Shaping a minibinder against FlgA

The target is FlgA, a flagellar P-ring formation chaperone from the Burkholderia cepacia complex: MLPPSARQAAHPVHCDKPAIEPLDTRRIARMRFSVRCAGADRTAIYFVRGKILAKVLVATTPVPAGRPLTAENVVLAERDWLATPDALTDPGAVDGRVSRRALKSGQVLQKRFLKAQTTVKRGQAVRIVAQTGPIEVSATGTALQDGATGDTIRVRNTGTGRTVDARVVDAATVAPVGAASK

The starting design is a 72-residue minibinder: QKKFKVKYEEDFDDLKFELTVSFTFSKGKKKAEKEADMKLGSEFKEIFEQVAEIIKKRVKGGKSPYYAHLEF

Predicted complex (target, then binder):
Amino acid sequence: MLPPSARQAAHPVHCDKPAIEPLDTRRIARMRFSVRCAGADRTAIYFVRGKILAKVLVATTPVPAGRPLTAENVVLAERDWLATPDALTDPGAVDGRVSRRALKSGQVLQKRFLKAQTTVKRGQAVRIVAQTGPIEVSATGTALQDGATGDTIRVRNTGTGRTVDARVVDAATVAPVGAASK
Amino acid sequence: QKKFKVKYEEDFDDLKFELTVSFTFSKGKKKAEKEADMKLGSEFKEIFEQVAEIIKKRVKGGKSPYYAHLEF
């Protein structure tokens, strides 16, 4: 026997010991329960909408893509978390990050919007620095791709013309993969 | 068509949730009669308790796999 359709209007049943069966609880924002009084012929369908209210990070002003995120342009505000389940809740999550896309004022920040702030840009001159015990060896190179601190990127050694994989150390410095870091 | 809502709020683990049940009443009923029909019976309490348990389980377990499948 199929339950009554979702178009059927729900009415309170007002009984002492109702039989209650969840029909669909997959989405908290839209659930259905069957309700029947003991001995009654009729089943009522109750539609339940849930919200989970949480403090999440929102933009306080419009933020252009690539602009650093700071406590001046991001604050905690109460929002329905179910509408944006990947919403950020920790103010520290934006440290060292920018938005991949422009944000509107009041927009909820999500993890997928963020990327690490670029430290080295493609085409930028860098020092390729390797440490061998107490000795530091360096060469000049050109970054072949954008990278944030800690990323491994391809770098062309301008002296030899050879390409190496190197980890971004800071805005001017990369270390060859496998080199001992300081 | 007139709708009335029964709202339930509960806090746990630094989260607040709100539950709403919506009803549609026949035309012609007075507002007072509609509000009397909306007073809580045991079915509301039990439904809200079951939903609270569903929410607590999903919050304690992190993100819900079901939401990941249904967000499209």

The site is a target strand edge beside a mostly hydrophobic face. At the start, the binder's second strand makes backbone hydrogen bonds with target R49, K51 and L53, while its second helix lies across I20, M31, F33 and Y46. All structures and binding effects here are computed, not measured.

Every mutation is in the binder, and the residues it touches are the target's. Each trial is compared with the template, the best design so far.

Trial 1 makes K29→P and G62→L, in loop residues with no steady target contact. The predicted call is much stronger binding, and this becomes the template. P29 stays clear, but L62 packs on W81, plausibly because leucine offers the aromatic ring a nonpolar surface that glycine lacks. The binder shifts: I54 gains I28, V59 gains I52 and K16 leaves L53. In this template, the third strand pairs with the target's edge. Neither mutation can take sole credit.

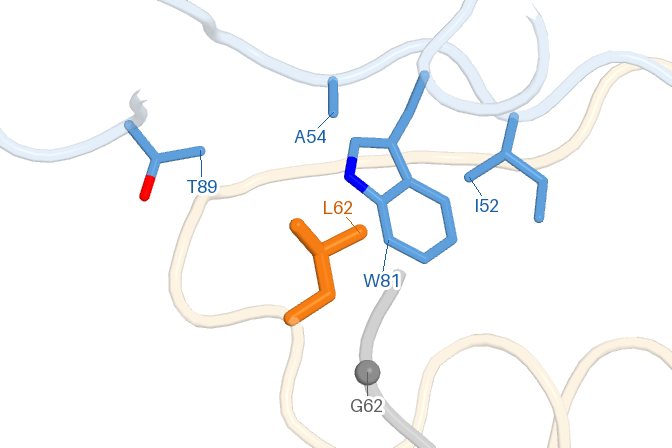
G62→L near target I52, A54 and W81, with old side chains gray, new ones orange and target residues blue. Here and below, any dashes link polar atoms that lie close in one sampled model; only those that persist from model to model count as bonds in the text.

Trial 2 makes L19→I in the second strand and K63→M in a loop, where neither residue holds a contact. Predicted binding worsens sharply. The binder sits differently, with I19 grazing V48 and R49 and M63 against W81. Touching W81 is apparently not enough by itself.

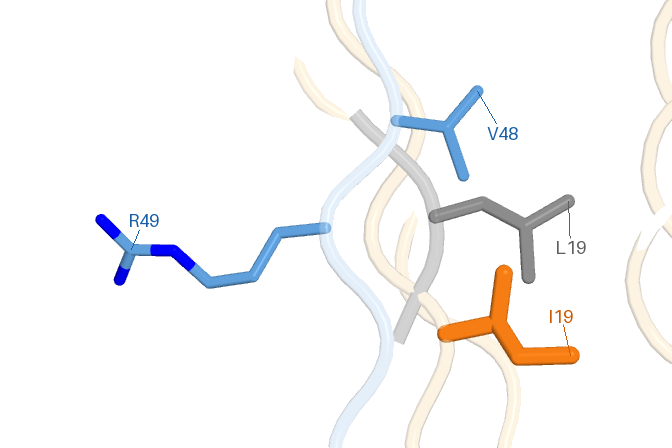
L19→I beside target V48 and R49.

Trial 3 combines V51→A, P65→K and E71→N. Helical V51 packs on M31 and F33, P65 and E71 bond through their backbones to K55 and R49, and E71 also forms a salt bridge with R49. There is reason to expect far weaker binding. In a new pose, A51 keeps only F33, and the other two positions lose contact. A smaller hydrophobic group and a lost charge could both contribute.

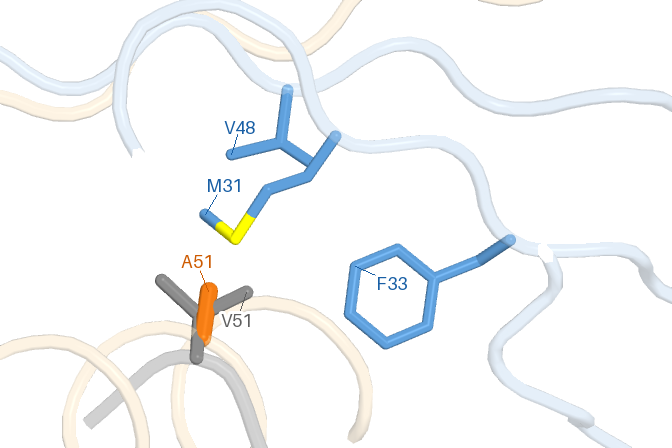
V51→A with target M31, F33 and V48.

Trial 4 makes E18→L, F23→V and M38→I. In the second strand, E18 has no steady contact and F23 packs on P12, while loop residue M38 brushes H14. For this variant, predicted binding improves, and all three mutations join the template. None of the new residues touches the target steadily, and F44 also leaves P12. The contacts do not explain the gain, though they suggest P12 is dispensable.

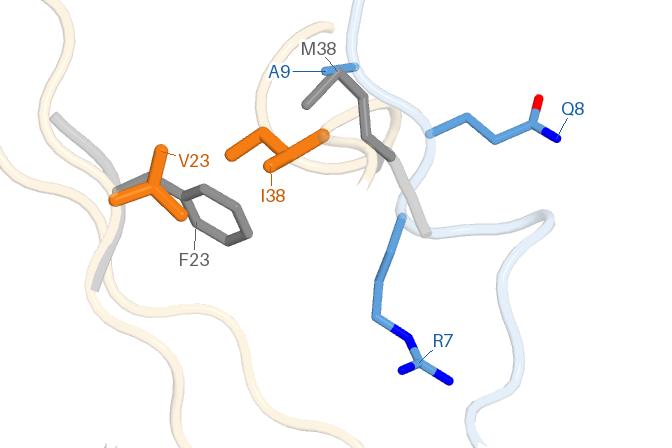
F23→V and M38→I with target R7, Q8 and A9.

Trial 5 pairs L15→A with S42→F. L15 is now off the interface, while S42, on the second helix, hydrogen bonds to the backbone of C15. What the pair does to modelled binding is weaken it greatly. A15 stays clear and F42 packs on P18, but phenylalanine has no hydroxyl to replace serine's bond. The shifted binder also loses the E43 bond to Y46 and packing on K55, which new contacts with W81 and A54 apparently cannot offset.

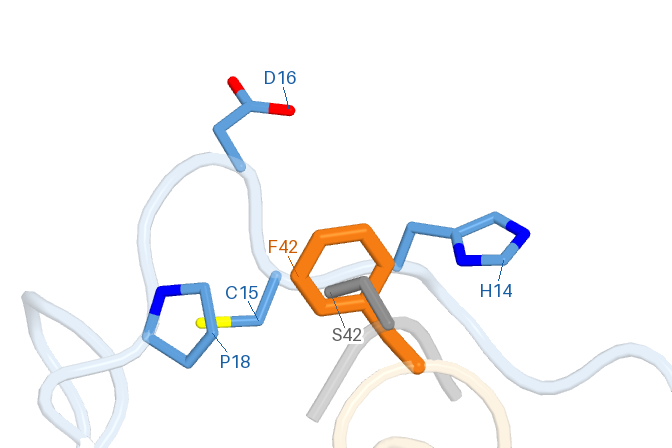
S42→F with target H14, C15, D16 and P18.

Trial 6 makes L62→A, P65→M and Y67→F. L62 rests on W81, while P65 and Y67 pack against K55 and L53 and bond to their backbones, with Y67 also reaching E78. The predicted call is much weaker binding. All three positions lose their contacts, and K16 returns to L53, as in the starting design. The loop and third strand probably anchor the binder together.

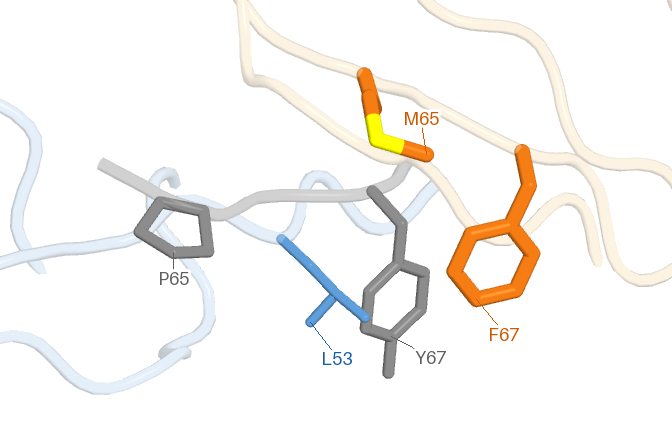
Y67→F and P65→M with target L53.

Trial 7 tries A36→I, S42→F and V59→I. A36, in the first helix, has no steady contact, S42 bonds to C15, and V59 packs on I52. Computed binding worsens greatly. I36 stays clear, I59 keeps I52, and F42 again trades the hydrogen bond for P18 as packing on K55 slips. The repetition casts suspicion on phenylalanine here, though it is never tested alone.

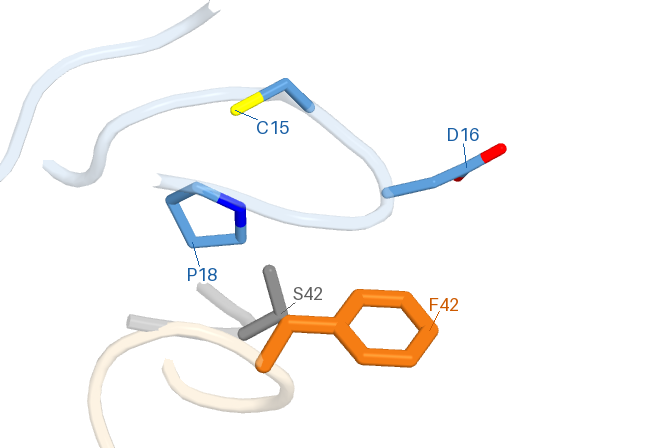
S42→F with target C15, D16 and P18.

Trial 8 makes I38→W and L40→D, in loop residues that lack steady contacts just before the second helix. There is reason to expect weaker binding. Neither replacement engages the target, but the binder shifts and S42 loses its bond to C15. Added bulk or charge may disturb how the helix begins.

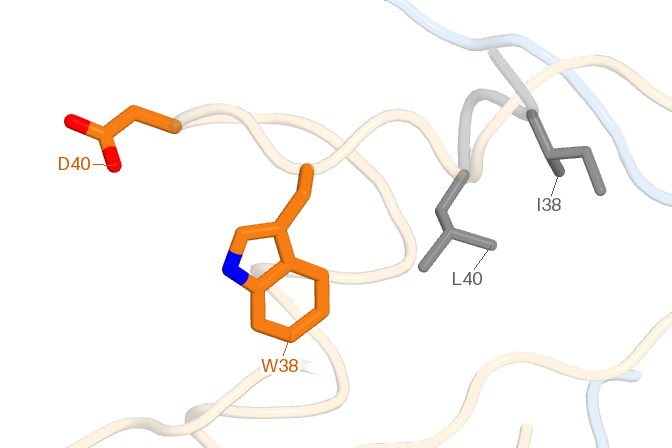
I38→W and L40→D, with no target residue close enough to draw.

Trial 9 combines E43→S and L62→I. Helical E43 packs on P18, V35 and Y46 and hydrogen bonds to Y46, while L62 lies on W81. For this variant, predicted binding deteriorates sharply. I62 keeps W81, but S43 retains only P18, and packing on L82, K55 and L53 is lost elsewhere. Serine is probably too short to supply both glutamate's carbon stem and its distant polar tip.

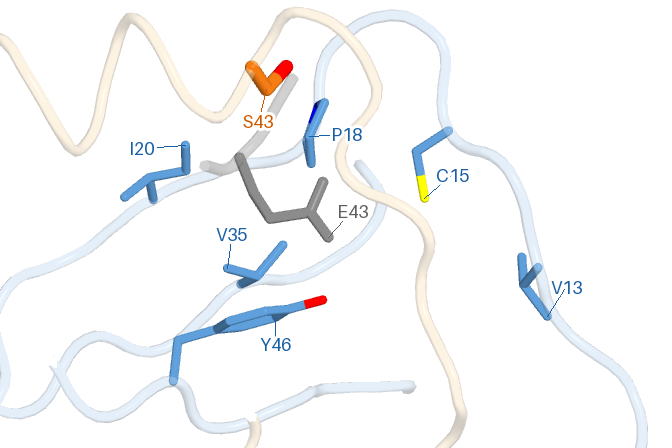
E43→S with target P18, V35 and Y46.

Trial 10 makes K5→E, K45→R and H69→D. Neither lysine has a steady contact, and H69, in the third strand, pairs with the backbone of K51. What these mutations do to expected binding is weaken it severely. The variant has no reliable placement, so there are no contacts to interpret. Aspartate generally suits strands poorly, but that is only one possible cause.

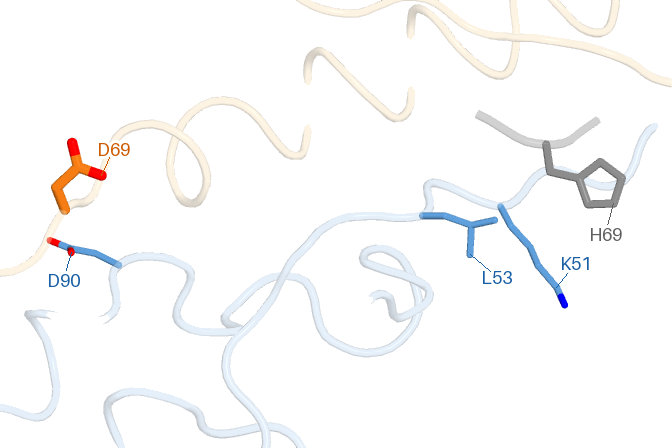
H69→D overlaid on the template's pose, with target K51, L53 and D90.

Trial 11 pairs F44→L, at a helical residue without steady contact, with H69→Y, at the partner of K51. The predicted call is a large loss of binding. L44 picks up P12 and Y46, and Y69 keeps the backbone bond. However, the binder shifts, and S64, P65 and Y67 lose their packing on K55 and L53. That packing may matter more than the new contacts.

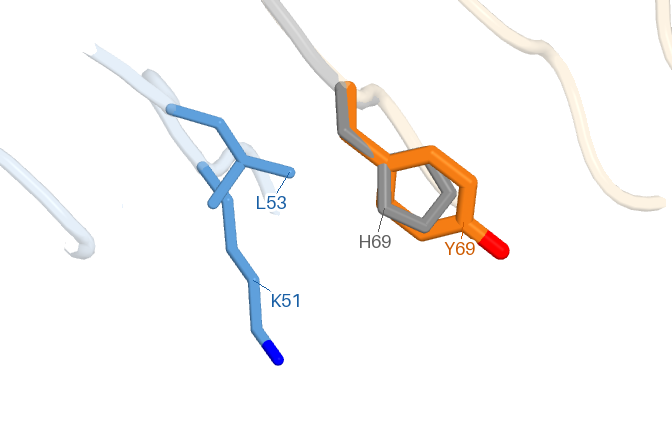
H69→Y with target K51 and L53.

Trial 12 makes L15→A, V21→I and A68→V. The first two residues are off the interface, while A68, in the third strand, lightly touches K51 and I52. Modelled binding worsens markedly. Contacts at these positions look unchanged, but I55 leaves I52 and packing on K55 is lost. Valine may crowd the pairing, or the second-strand changes may alter the binder's shape.

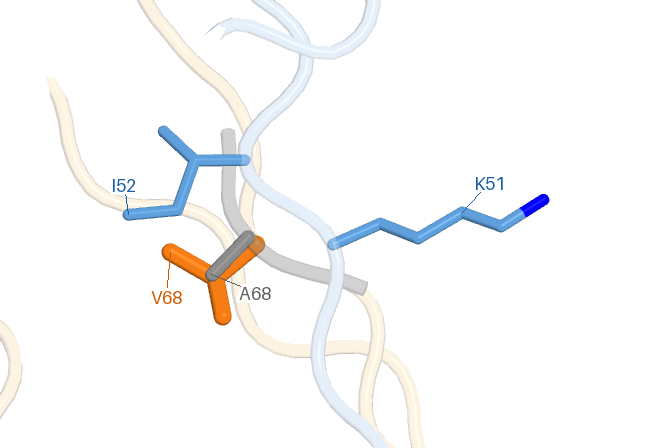
A68→V with target K51 and I52.

Trial 13 makes I38→S and A68→S, replacing a loop residue without steady contact and the alanine near K51 and I52. There is reason to expect much weaker binding. The binder takes another pose, with neither serine in steady contact. With trial 12, this hints that position 68 prefers something both small and nonpolar, although other mutations accompany each change.

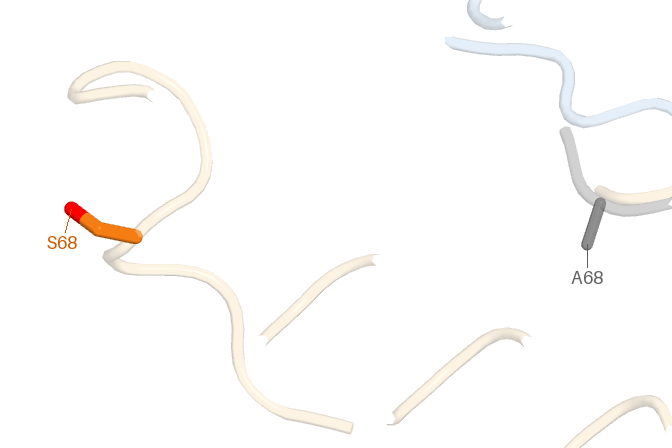
A68→S, with no target residue close enough to draw.

Trial 14 combines G41→Y, Y66→E and F72→Y. Loop residue G41 skims V13, while in the third strand Y66 packs on I52 and A54 and F72 on V48. For this variant, binding probably deteriorates a great deal. No dependable pose emerges. Putting a charge against hydrophobic I52 and A54 is a plausible cause, as is losing glycine's flexibility.

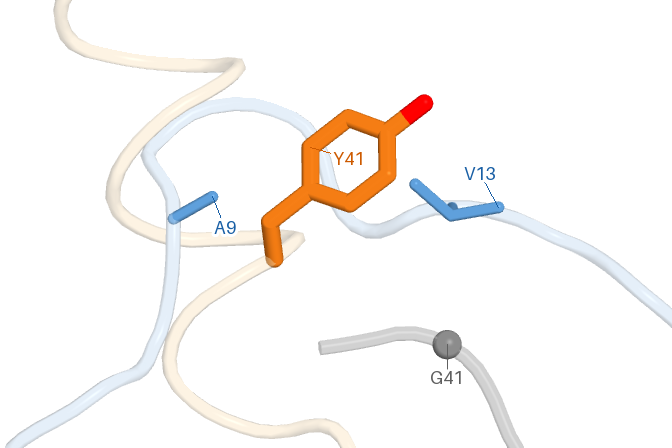
G41→Y overlaid on the template's pose, with target A9 and V13.

Trial 15 makes E10→D, at a first-strand residue off the interface, and L62→P, at the partner of W81. What the pair does to predicted binding is weaken it substantially. The pose changes and neither new residue holds a contact. Like alanine, proline lacks leucine's reach, and it may also bend the loop.

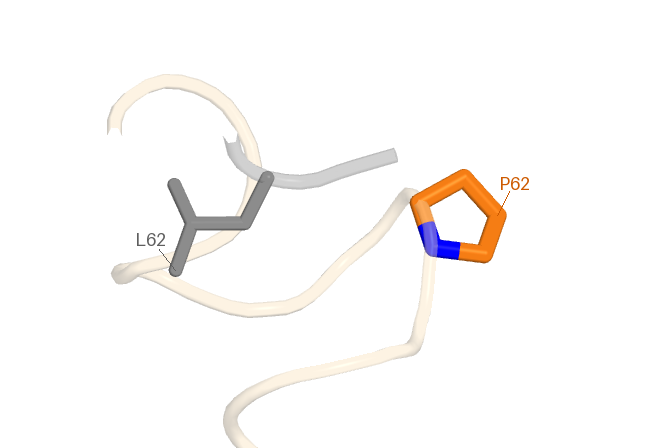
L62→P, with no target residue close enough to draw.

Trial 16 makes L70→Y and E71→L. L70 packs on V48, and E71 pairs with the backbone of R49. The predicted call is far weaker binding. Both contacts vanish as the binder settles elsewhere. Leucine could make the same backbone bond, so the cause may be tyrosine's bulk or the loss of an acid near R49.

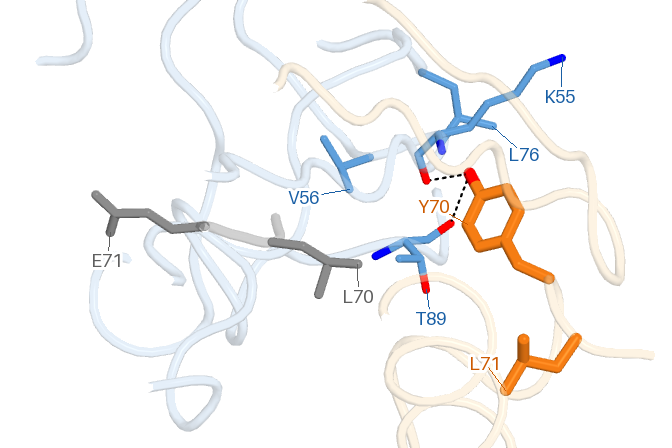
L70→Y and E71→L with target K55, V56, L76 and T89.

The best design comes from trial 4 and carries E18→L, F23→V, K29→P, M38→I and G62→L. It has a confidently modelled interface and is predicted to bind far better than the start: QKKFKVKYEEDFDDLKFLLTVSVTFSKGPKKAEKEADIKLGSEFKEIFEQVAEIIKKRVKGLKSPYYAHLEF

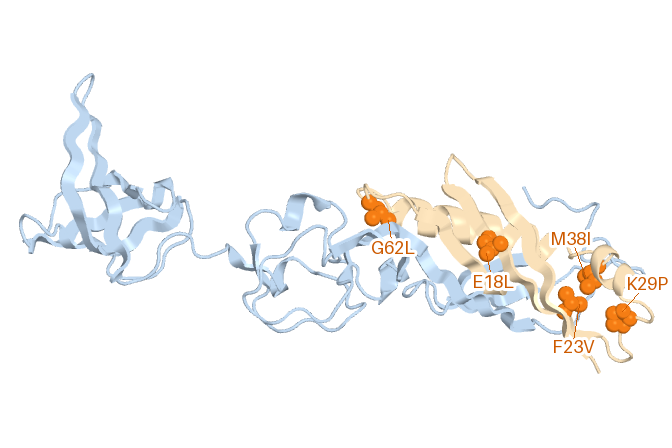
The final complex, with the target pale blue, the binder pale orange and side chains that differ from the start as orange spheres.

The predictions favor a binder that holds FlgA with a helix, a loop and a strand. On the helix, they favor hydrophobic I47, V51, I54, I55 and V59 over target I20, I28, M31, F33, Y46 and I52. They also favor a small hydrogen-bonding residue at 42 for the C15 backbone, and a long polar one at 43 for Y46.

In the loop, leucine at 62 covers target W81, while S64 and P65 hold K55. Binder Y67, H69 and E71 continue the backbone pairing along target L53, K51 and R49. Between and beside them, the favored side chains are aromatic Y66 against I52 and A54, a small alanine at 68, and nonpolar L70 and F72 against V48.

Since every trial combines mutations, the warnings are inferences. The predictions discourage bulk at 42, shortening 43, 51 or 62, charge at 66, and replacing the acid at 71. They also discourage extra hydrophobic contacts that come at the cost of the grip on target L53 and K55.